Researcher: The antibody Fv covers a patch of short helices and loops, mixing hydrophobic and charged side chains, on a heterodisulfide reductase subunit A-like protein from Methanomicrobiales.

The target sequence is: MEISPSPSILMEVYIDRVFCNGCGTCEEMCSMGVFQVNHRTHKAEAIRPQLCIGCFKCREFCPTQAIAPRWIMRVS

The starting Fv is: VH: QVQLVQSGAEVKKPGASVKVSCKAFGYDFTRYAIHWVRQAPGQGLEWVGWIFGGTGMTNYAQKFQGRVTMTRDTSISTAYMELSRLRSDDTAVYYCARFPKLFSSPAIWGQGTMVTVSS VL: DIQMTQSPSSVSASVGDRVTIACRASESVFDLLNWYQQRPGKAPQLLIYAASNLQSGVPSRFSGSGSGTDFTLTINSLQPEDFATYYCQQYFSLPYTFGGGTKLEIK

Predicted complex (target, then binder):
């Protein structure tokens, strides 16, 4: 599916690396496979953010509240 | 070999509590949730809740709020489900399971634990 | 809660038949829909995950289709071992919920 260039609505997945403790809850809770814990940094990364469907389970269950998926409007 | 092995059948009186165990083999228990699903005789499947192996974080179906407690012991890769104030309609087989994800991990179910509640 | 409605509740069929089982969600679950097979006295076994993906080791006569709210499990050329109960299950939104089941019986 192609996204219109302007204006458009996108899903942005923000991870606060200061608060993230690498527990892996987001990786397990995300049915779409958006997240993976990086073994070297011990921080979560959004490796497939384009697959996010906005269910917000990752935000609900993140123990440090480090994750914020959100719909944003981009104006080009 | 990846598997989940549950504790044995239980017979309880109404008002009692039951605690079912689920031991994981062959994978990193701390990376996955364990889900609990029950099935009354002749009936369908009902989700009870889940516990994340790594953090011990839980979520319970509203029907069981206040009566179910899920815990785990990471040192022995074991999850527990305790159901209190039992009544006859809690008679069911209780399963633990690891659910599938889009890019990995197959589903794995324990063998089930029959809990019978009768006077 | 998202309600999952399966139809039919039971079906009688012969070996070699093609059988179709429907599952409808009360709201969109995207592709996050599993199909399970359960034989009497056994734990459920995963057949299809994410609506259409065949689990490793499952025969190719099983297939899944659909997205959003309407999903279908199809069994082509029934075999004797396929007589069991089938459940759909959504895993988009907690609590995760199952359909009521479809019992497939030999005619």
């Amino acid at each position: 599916m192609e996204i219109s260039p302007s204006p458009s609505i996108l899903m942005e997945v923000y991870i606060d690396r200061v608060f993230c403790n690498g527990c892996g809850t987001c990786e397990e809770m995300c049915s779409m496979g958006v997240f993976q814990v990086n073994h070297r940094t011990h921080k979560a990364e959004a490796i497939r953010p384009q697959l996010c469907i906005g269910c917000f389970k990752c935000r609900e269950f993140c123990p440090t509240q480090a994750i914020a998926p959100r719909w944003i409007m981009r104006v080009s | 070999q990846v598997q989940l092995v549950q504790s044995g059948a239980e017979v309880k009186k109404p008002g009692a509590s039951v605690k079912v165990s689920c031991k994981a083999f062959g994978y990193d228990f701390t990376r996955y949730a364990i889900h609990w699903v029950r099935q009354a005789p002749g009936q369908g499947l009902e989700w009870v809740g889940w516990i994340f192996g790594g953090t011990g974080m839980t979520n319970y179906a509203q029907k069981f709020q206040g009566r179910v407690t899920m815990t785990r012991d990471t040192s022995i890769s074991t999850a527990y489900m305790e159901l209190s104030r039992l009544r006859s309609d809690d008679t069911a087989v209780y399963y633990c399971a690891r659910f599938p994800k889009l890019f990995s991990s197959p589903a794995i179910w324990g063998q089930g634990t029959m809990v019978t509640v009768s006077s | 809660d998202i309600q999952m409605t399966q139809s039919p509740s039971s079906v009688s069929a012969s070996v070699g038949d093609r059988v179709t089982i429907a599952c409808r969600a009360s709201e969109s679950v995207f592709d996050l829909l599993n199909w399970y097979q359960q034989r009497p006295g056994k734990a459920p076994q995963l057949l299809i995950y994410a609506a259409s993906n065949l689990q490793s080791g499952v025969p190719s006569r099983f297939s899944g289709s659909g997205s959003g709210t309407d999903f279908t499990l199809t069994i082509n050329s029934l075999q004797p071992e396929d007589f069991a109960t089938y459940y759909c299950q959504q895993y988009f939104s907690l609590p995760y919920t199952f359909g009521g089941g479809t019992k497939l019986e030999i005619k």

How does it sit on that surface?

Modeller: The structures and outcomes are all computed, so every effect on binding is a prediction, not a measurement. H: and L: mark the heavy and light chains, target residues have no prefix, and numbering runs sequentially along each chain.

H:R31 and H:K101 form salt bridges with E27 and E28, respectively. CDR-H2 covers C23 to T25, M29, F61 and P63, while CDR-H3 reaches M32, R48 and L51. The light chain lies over S31, I53, C55 and K57.

Researcher: What does L:L94F do in CDR-L3?

Modeller: The modelled interface improves. Leucine touches only F61, whereas phenylalanine lies against M29, K57 and F61, and H:L102 gains a backbone hydrogen bond with S31. The broader ring probably fills a space that leucine only partly occupies. This mutant becomes the running best.

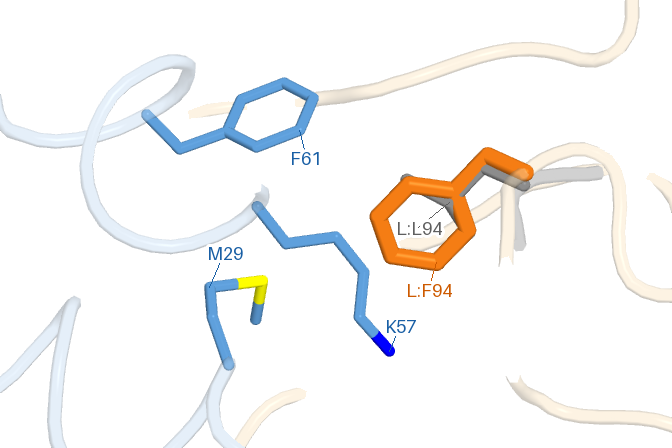
L:L94F beside M29, K57 and F61, with the old side chain gray, the new one orange and target residues blue. These views use one predicted model apiece and draw its polar contacts as dashes; the discussion ignores those that don't recur across predictions.

Researcher: And H:A33H, in CDR-H1?

Modeller: It is predicted to be severely damaging. Alanine sits against E28 and makes a backbone hydrogen bond to it. The mutant cannot be placed reliably on the target, so its contacts are unknown, but histidine may simply be too large for this spot.

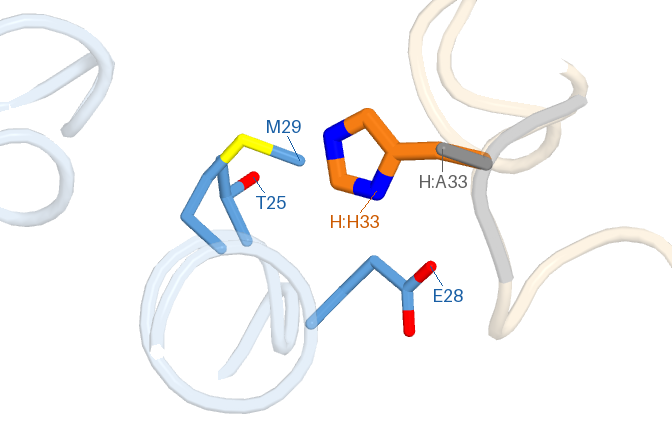
H:A33H laid onto the earlier design's pose, near T25, E28 and M29.

Researcher: How does L:Y91P fare in CDR-L3?

Modeller: It is predicted to be neutral, and the running best stays. Proline keeps the backbone hydrogen bond to K57 and trades tyrosine's packing against S31 for a backbone hydrogen bond there. The aromatic ring appears dispensable.

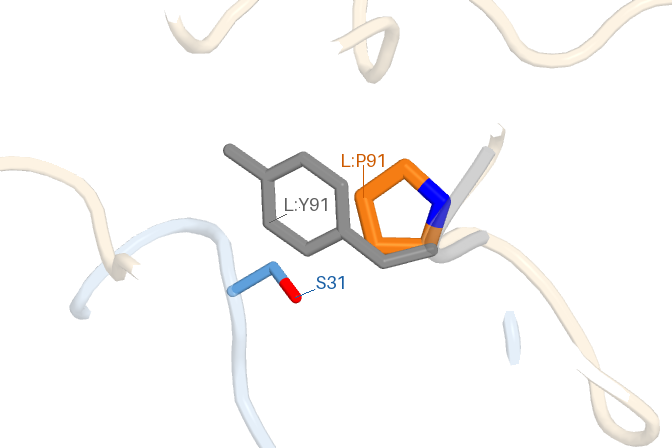
L:Y91P beside S31.

Researcher: What about H:L102F, in CDR-H3?

Modeller: It comes out behind in the prediction. Leucine rests on M32 and shares a backbone hydrogen bond with S31. Phenylalanine keeps M32 and reaches G33 and L51, but that bond disappears and H:F103 loses touch with L51. The added ring may compete with its neighbour for room.

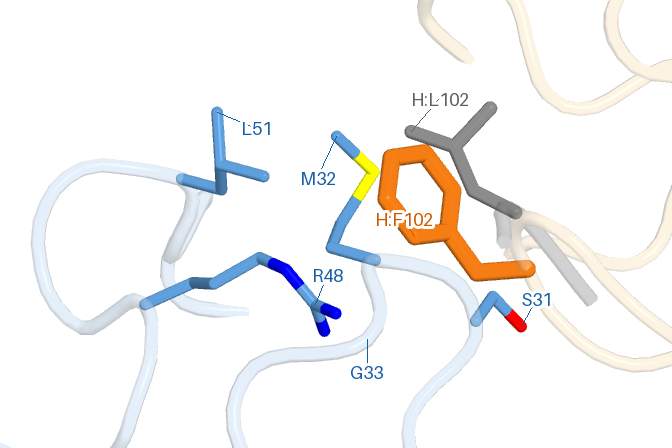
H:L102F among S31, M32, G33, R48 and L51.

Researcher: What happens with L:L32I, in CDR-L1?

Modeller: The modelled interaction gets weaker. Both isomers touch S31, M32 and I53, so the contacts don't explain it. Branching closer to the backbone could make isoleucine a poorer fit.

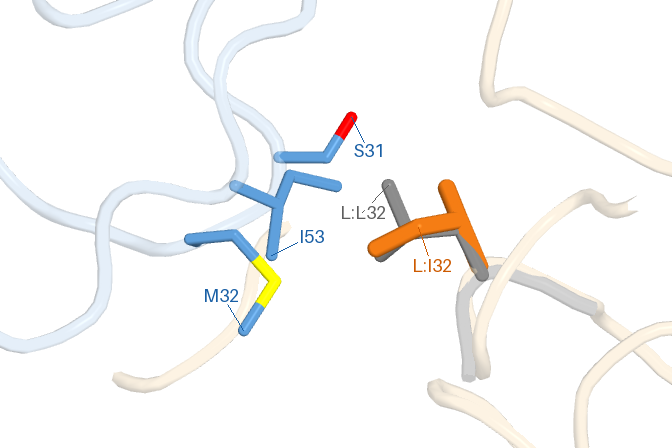
L:L32I beside S31, M32 and I53.

Researcher: And H:F103Y together with L:F94L?

Modeller: The pair is predicted to be strongly deleterious. In CDR-H3, tyrosine meets R48 and L51 just as phenylalanine does, while leucine at L:94 gives up M29 and K57, keeping only F61. That reversal probably contributes, but the effect of the new hydroxyl isn't isolated.

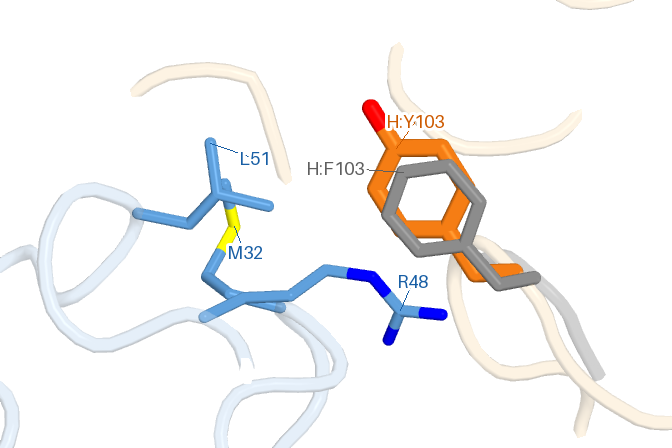
H:F103Y with M32, R48 and L51.

Researcher: How does L:F94Y compare?

Modeller: It falls behind the running best in the prediction. Tyrosine retains K57 and F61 but loses M29, and the backbone bond between H:L102 and S31 goes too. A polar hydroxyl may shift the ring away from the methionine, suggesting that aromatic character alone is not enough.

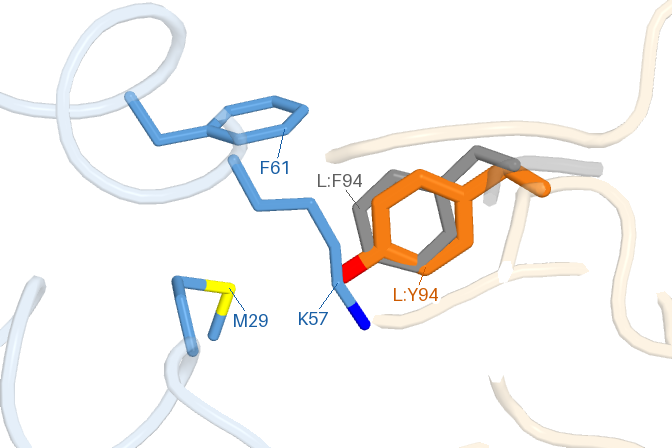
L:F94Y beside M29, K57 and F61.

Researcher: What does H:Y32H do in CDR-H1?

Modeller: It is predicted to be tolerated, with no clear gain, and isn't kept. Tyrosine lies against E28, whereas histidine only grazes it. Elsewhere, L:F92 picks up a backbone hydrogen bond to K57. Either the tyrosine's packing matters little or the new bond offsets its loss.

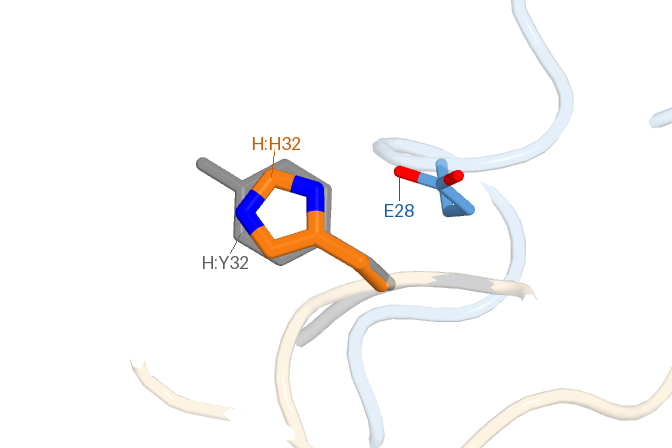
H:Y32H next to E28.

Researcher: What about H:T55L in CDR-H2, combined with L:F94V?

Modeller: The modelled interface deteriorates sharply. Leucine at H:55 touches C23 as threonine does, but valine at L:94 keeps only M29, losing K57 and F61.

The heavy chain's contacts also rearrange. H:Y32 leaves E28, H:A33 loses its bond to that residue, and H:W50 leaves F61. In exchange, H:R31 meets target H39, H:H35 hydrogen-bonds to E28, and H:F52 reaches C23. Valine may be too small to support the earlier pose, though neither change is seen alone.

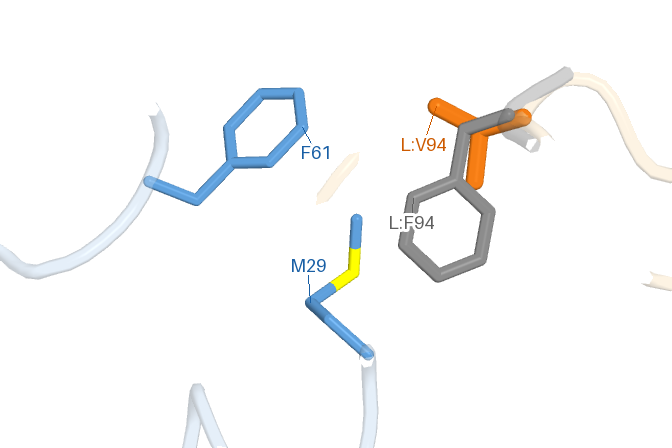
L:F94V near M29 and F61, with the old binder laid onto the new pose.

Researcher: And H:M57I with L:F94L?

Modeller: This mutant comes out far behind in the prediction. In CDR-H2, isoleucine preserves methionine's contacts with F61 and P63. Leucine at L:94 holds K57 and F61 but misses M29, while H:L102 loses its S31 bond and L:L32 loses I53. Removing the ring is a likely cost, and isoleucine may add its own.

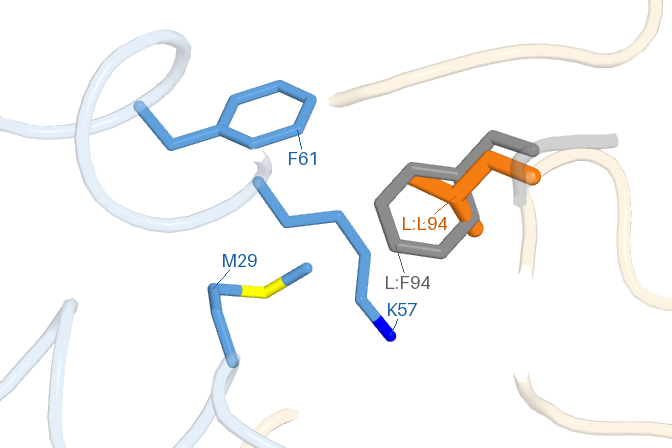
L:F94L beside M29, K57 and F61.

Researcher: How does L:Y91D fare?

Modeller: It is predicted to be advantageous. Aspartate gives up tyrosine's packing against S31 and keeps the backbone hydrogen bond to K57, which doesn't explain a gain. Since proline also removes the ring without benefit, negative charge near K57 is a plausible reason, although no salt bridge appears. This change joins L:L94F in the running best.

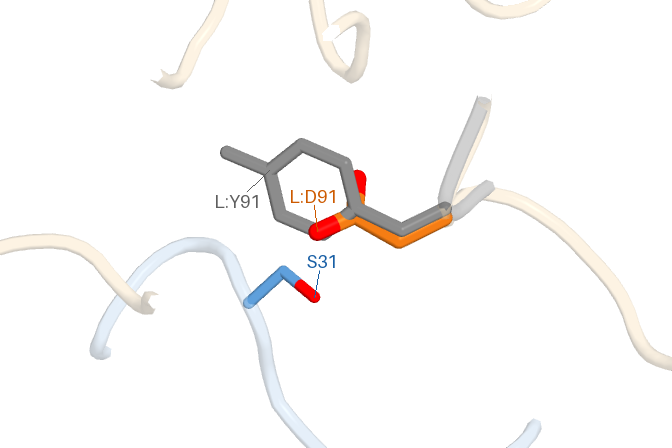
L:Y91D beside S31.

Researcher: What happens with L:L32Y?

Modeller: The modelled interaction gets much weaker. Tyrosine keeps leucine's contacts with S31, M32 and I53 and adds C55, but L:F92 loses I53. The larger ring may crowd CDR-L3. Taken with the isoleucine mutant, this suggests that the site suits leucine's particular shape.

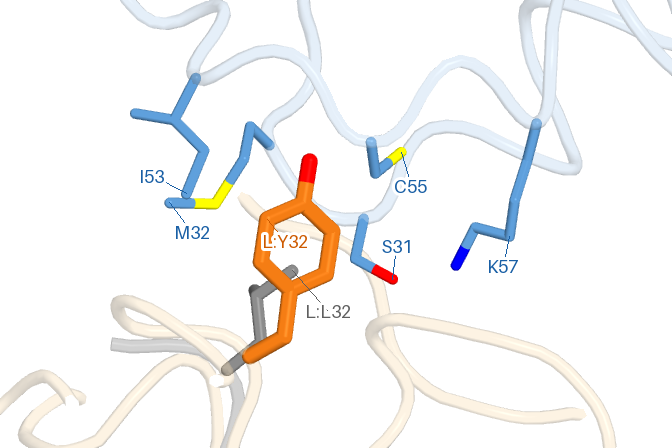
L:L32Y among S31, M32, I53, C55 and K57.

Researcher: What about H:Y32R together with L:F30V?

Modeller: The pair comes out ahead in the prediction. Arginine lies against E28 as tyrosine does and adds a salt bridge to it, while H:K101 gains a hydrogen bond to the backbone of E27. In CDR-L1, valine maintains phenylalanine's contact with I53. Another positive charge should suit these glutamates, but the credit cannot be divided between the changes. Both enter the running best.

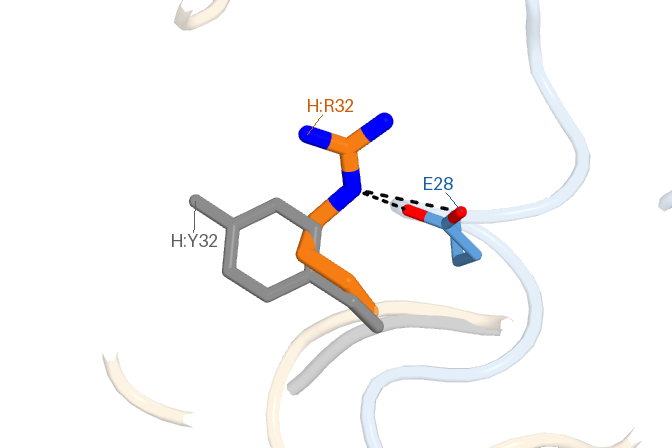
H:Y32R next to E28.

Researcher: And H:L102R with L:F94L?

Modeller: Together they are predicted to be highly damaging. Arginine preserves the M32 contact and S31 backbone bond of H:L102. Leucine at L:94 retreats to F61 alone, and L:D91 loses a hydrogen bond to S31 that it makes in the running best. Reduced packing and a charge beside nonpolar M32 could both contribute.

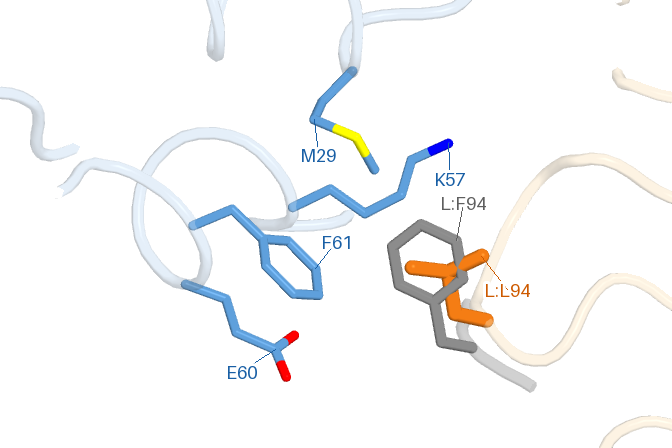
L:F94L with M29, K57, E60 and F61.

Researcher: What does H:N59W do in CDR-H2?

Modeller: The modelled interface deteriorates. Tryptophan touches F61, as asparagine does, without finding another partner, and H:M57 loses P63. The bulky indole may displace the nearby methionine.

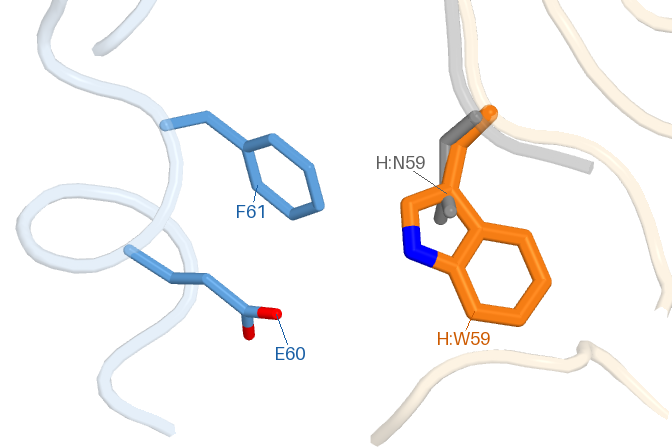
H:N59W beside E60 and F61.

Researcher: How about H:N59Q combined with H:L102F?

Modeller: That mutant is predicted to be deleterious. Glutamine keeps the F61 contact, phenylalanine keeps M32 and this time the S31 backbone bond, and L:F92 gains a backbone bond to K57. These contacts don't account for the decline. It agrees with the earlier H:L102F result, though, and cautions against blaming that one wholly on a lost bond.

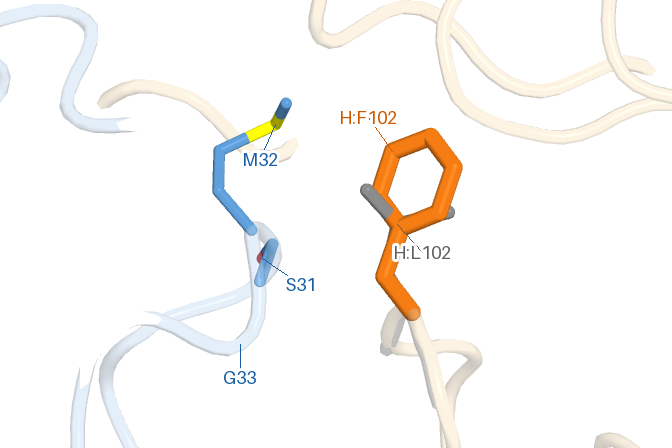
H:L102F beside S31, M32 and G33.

Researcher: And H:T55N?

Modeller: The modelled interaction is essentially unchanged. Threonine's packing against C23 gives way to a hydrogen bond from asparagine to T25, apparently an even trade. The running best keeps threonine.

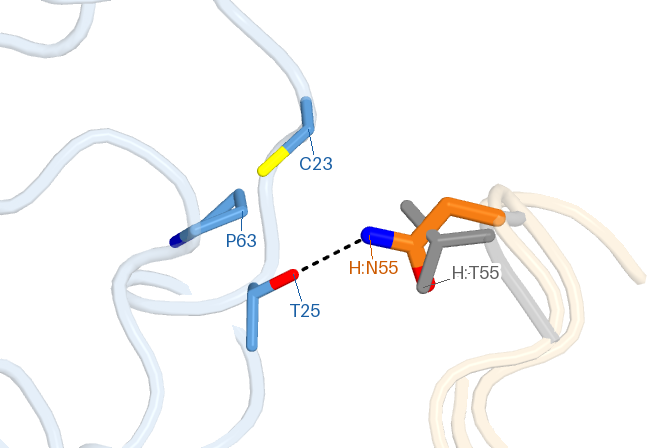
H:T55N with C23, T25 and P63.

Researcher: Which design ranks highest overall?

Modeller: The one carrying H:Y32R, L:F30V, L:Y91D and L:L94F. It comes out far ahead of the start in the prediction, with a confidently modelled interface.

Its sequence is: VH: QVQLVQSGAEVKKPGASVKVSCKAFGYDFTRRAIHWVRQAPGQGLEWVGWIFGGTGMTNYAQKFQGRVTMTRDTSISTAYMELSRLRSDDTAVYYCARFPKLFSSPAIWGQGTMVTVSS VL: DIQMTQSPSSVSASVGDRVTIACRASESVVDLLNWYQQRPGKAPQLLIYAASNLQSGVPSRFSGSGSGTDFTLTINSLQPEDFATYYCQQDFSFPYTFGGGTKLEIK

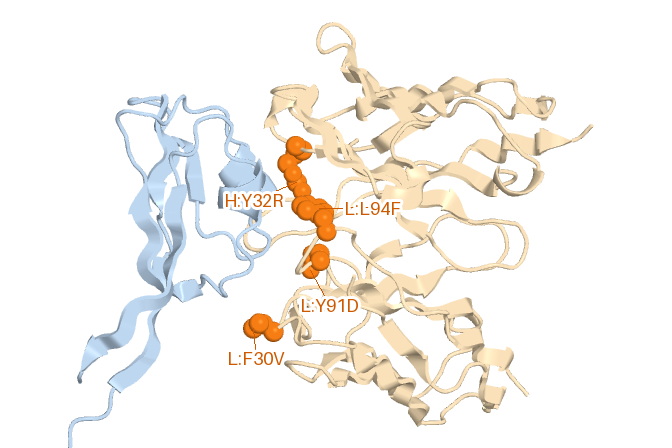
The whole final complex, with the target pale blue, the binder pale orange and side chains that differ from the start as orange spheres.

Researcher: So what does this target want from a binder?

Modeller: The predictions favor phenylalanine at L:94, spanning M29, K57 and F61, with H:W50 and H:M57 sharing that hydrophobic surface. Leucine and tyrosine both do less well at L:94, as does the mutant containing valine.

They also favor complementary polar groups. The best design sets H:R31, H:R32 and H:K101 against E27 and E28, and aspartate at L:91 by S31 and K57. The predicted benefit of H:R32 is seen only alongside valine at L:30, which covers I53.

Around S31 and M32, the models prefer leucine at both H:102 and L:32, while H:55 accepts either threonine or asparagine. They argue against histidine in place of the small H:A33, tryptophan at H:59, phenylalanine at H:102, and isoleucine or tyrosine at L:32. A larger side chain seems to help where it reaches more of the target while leaving its neighbours' contacts intact.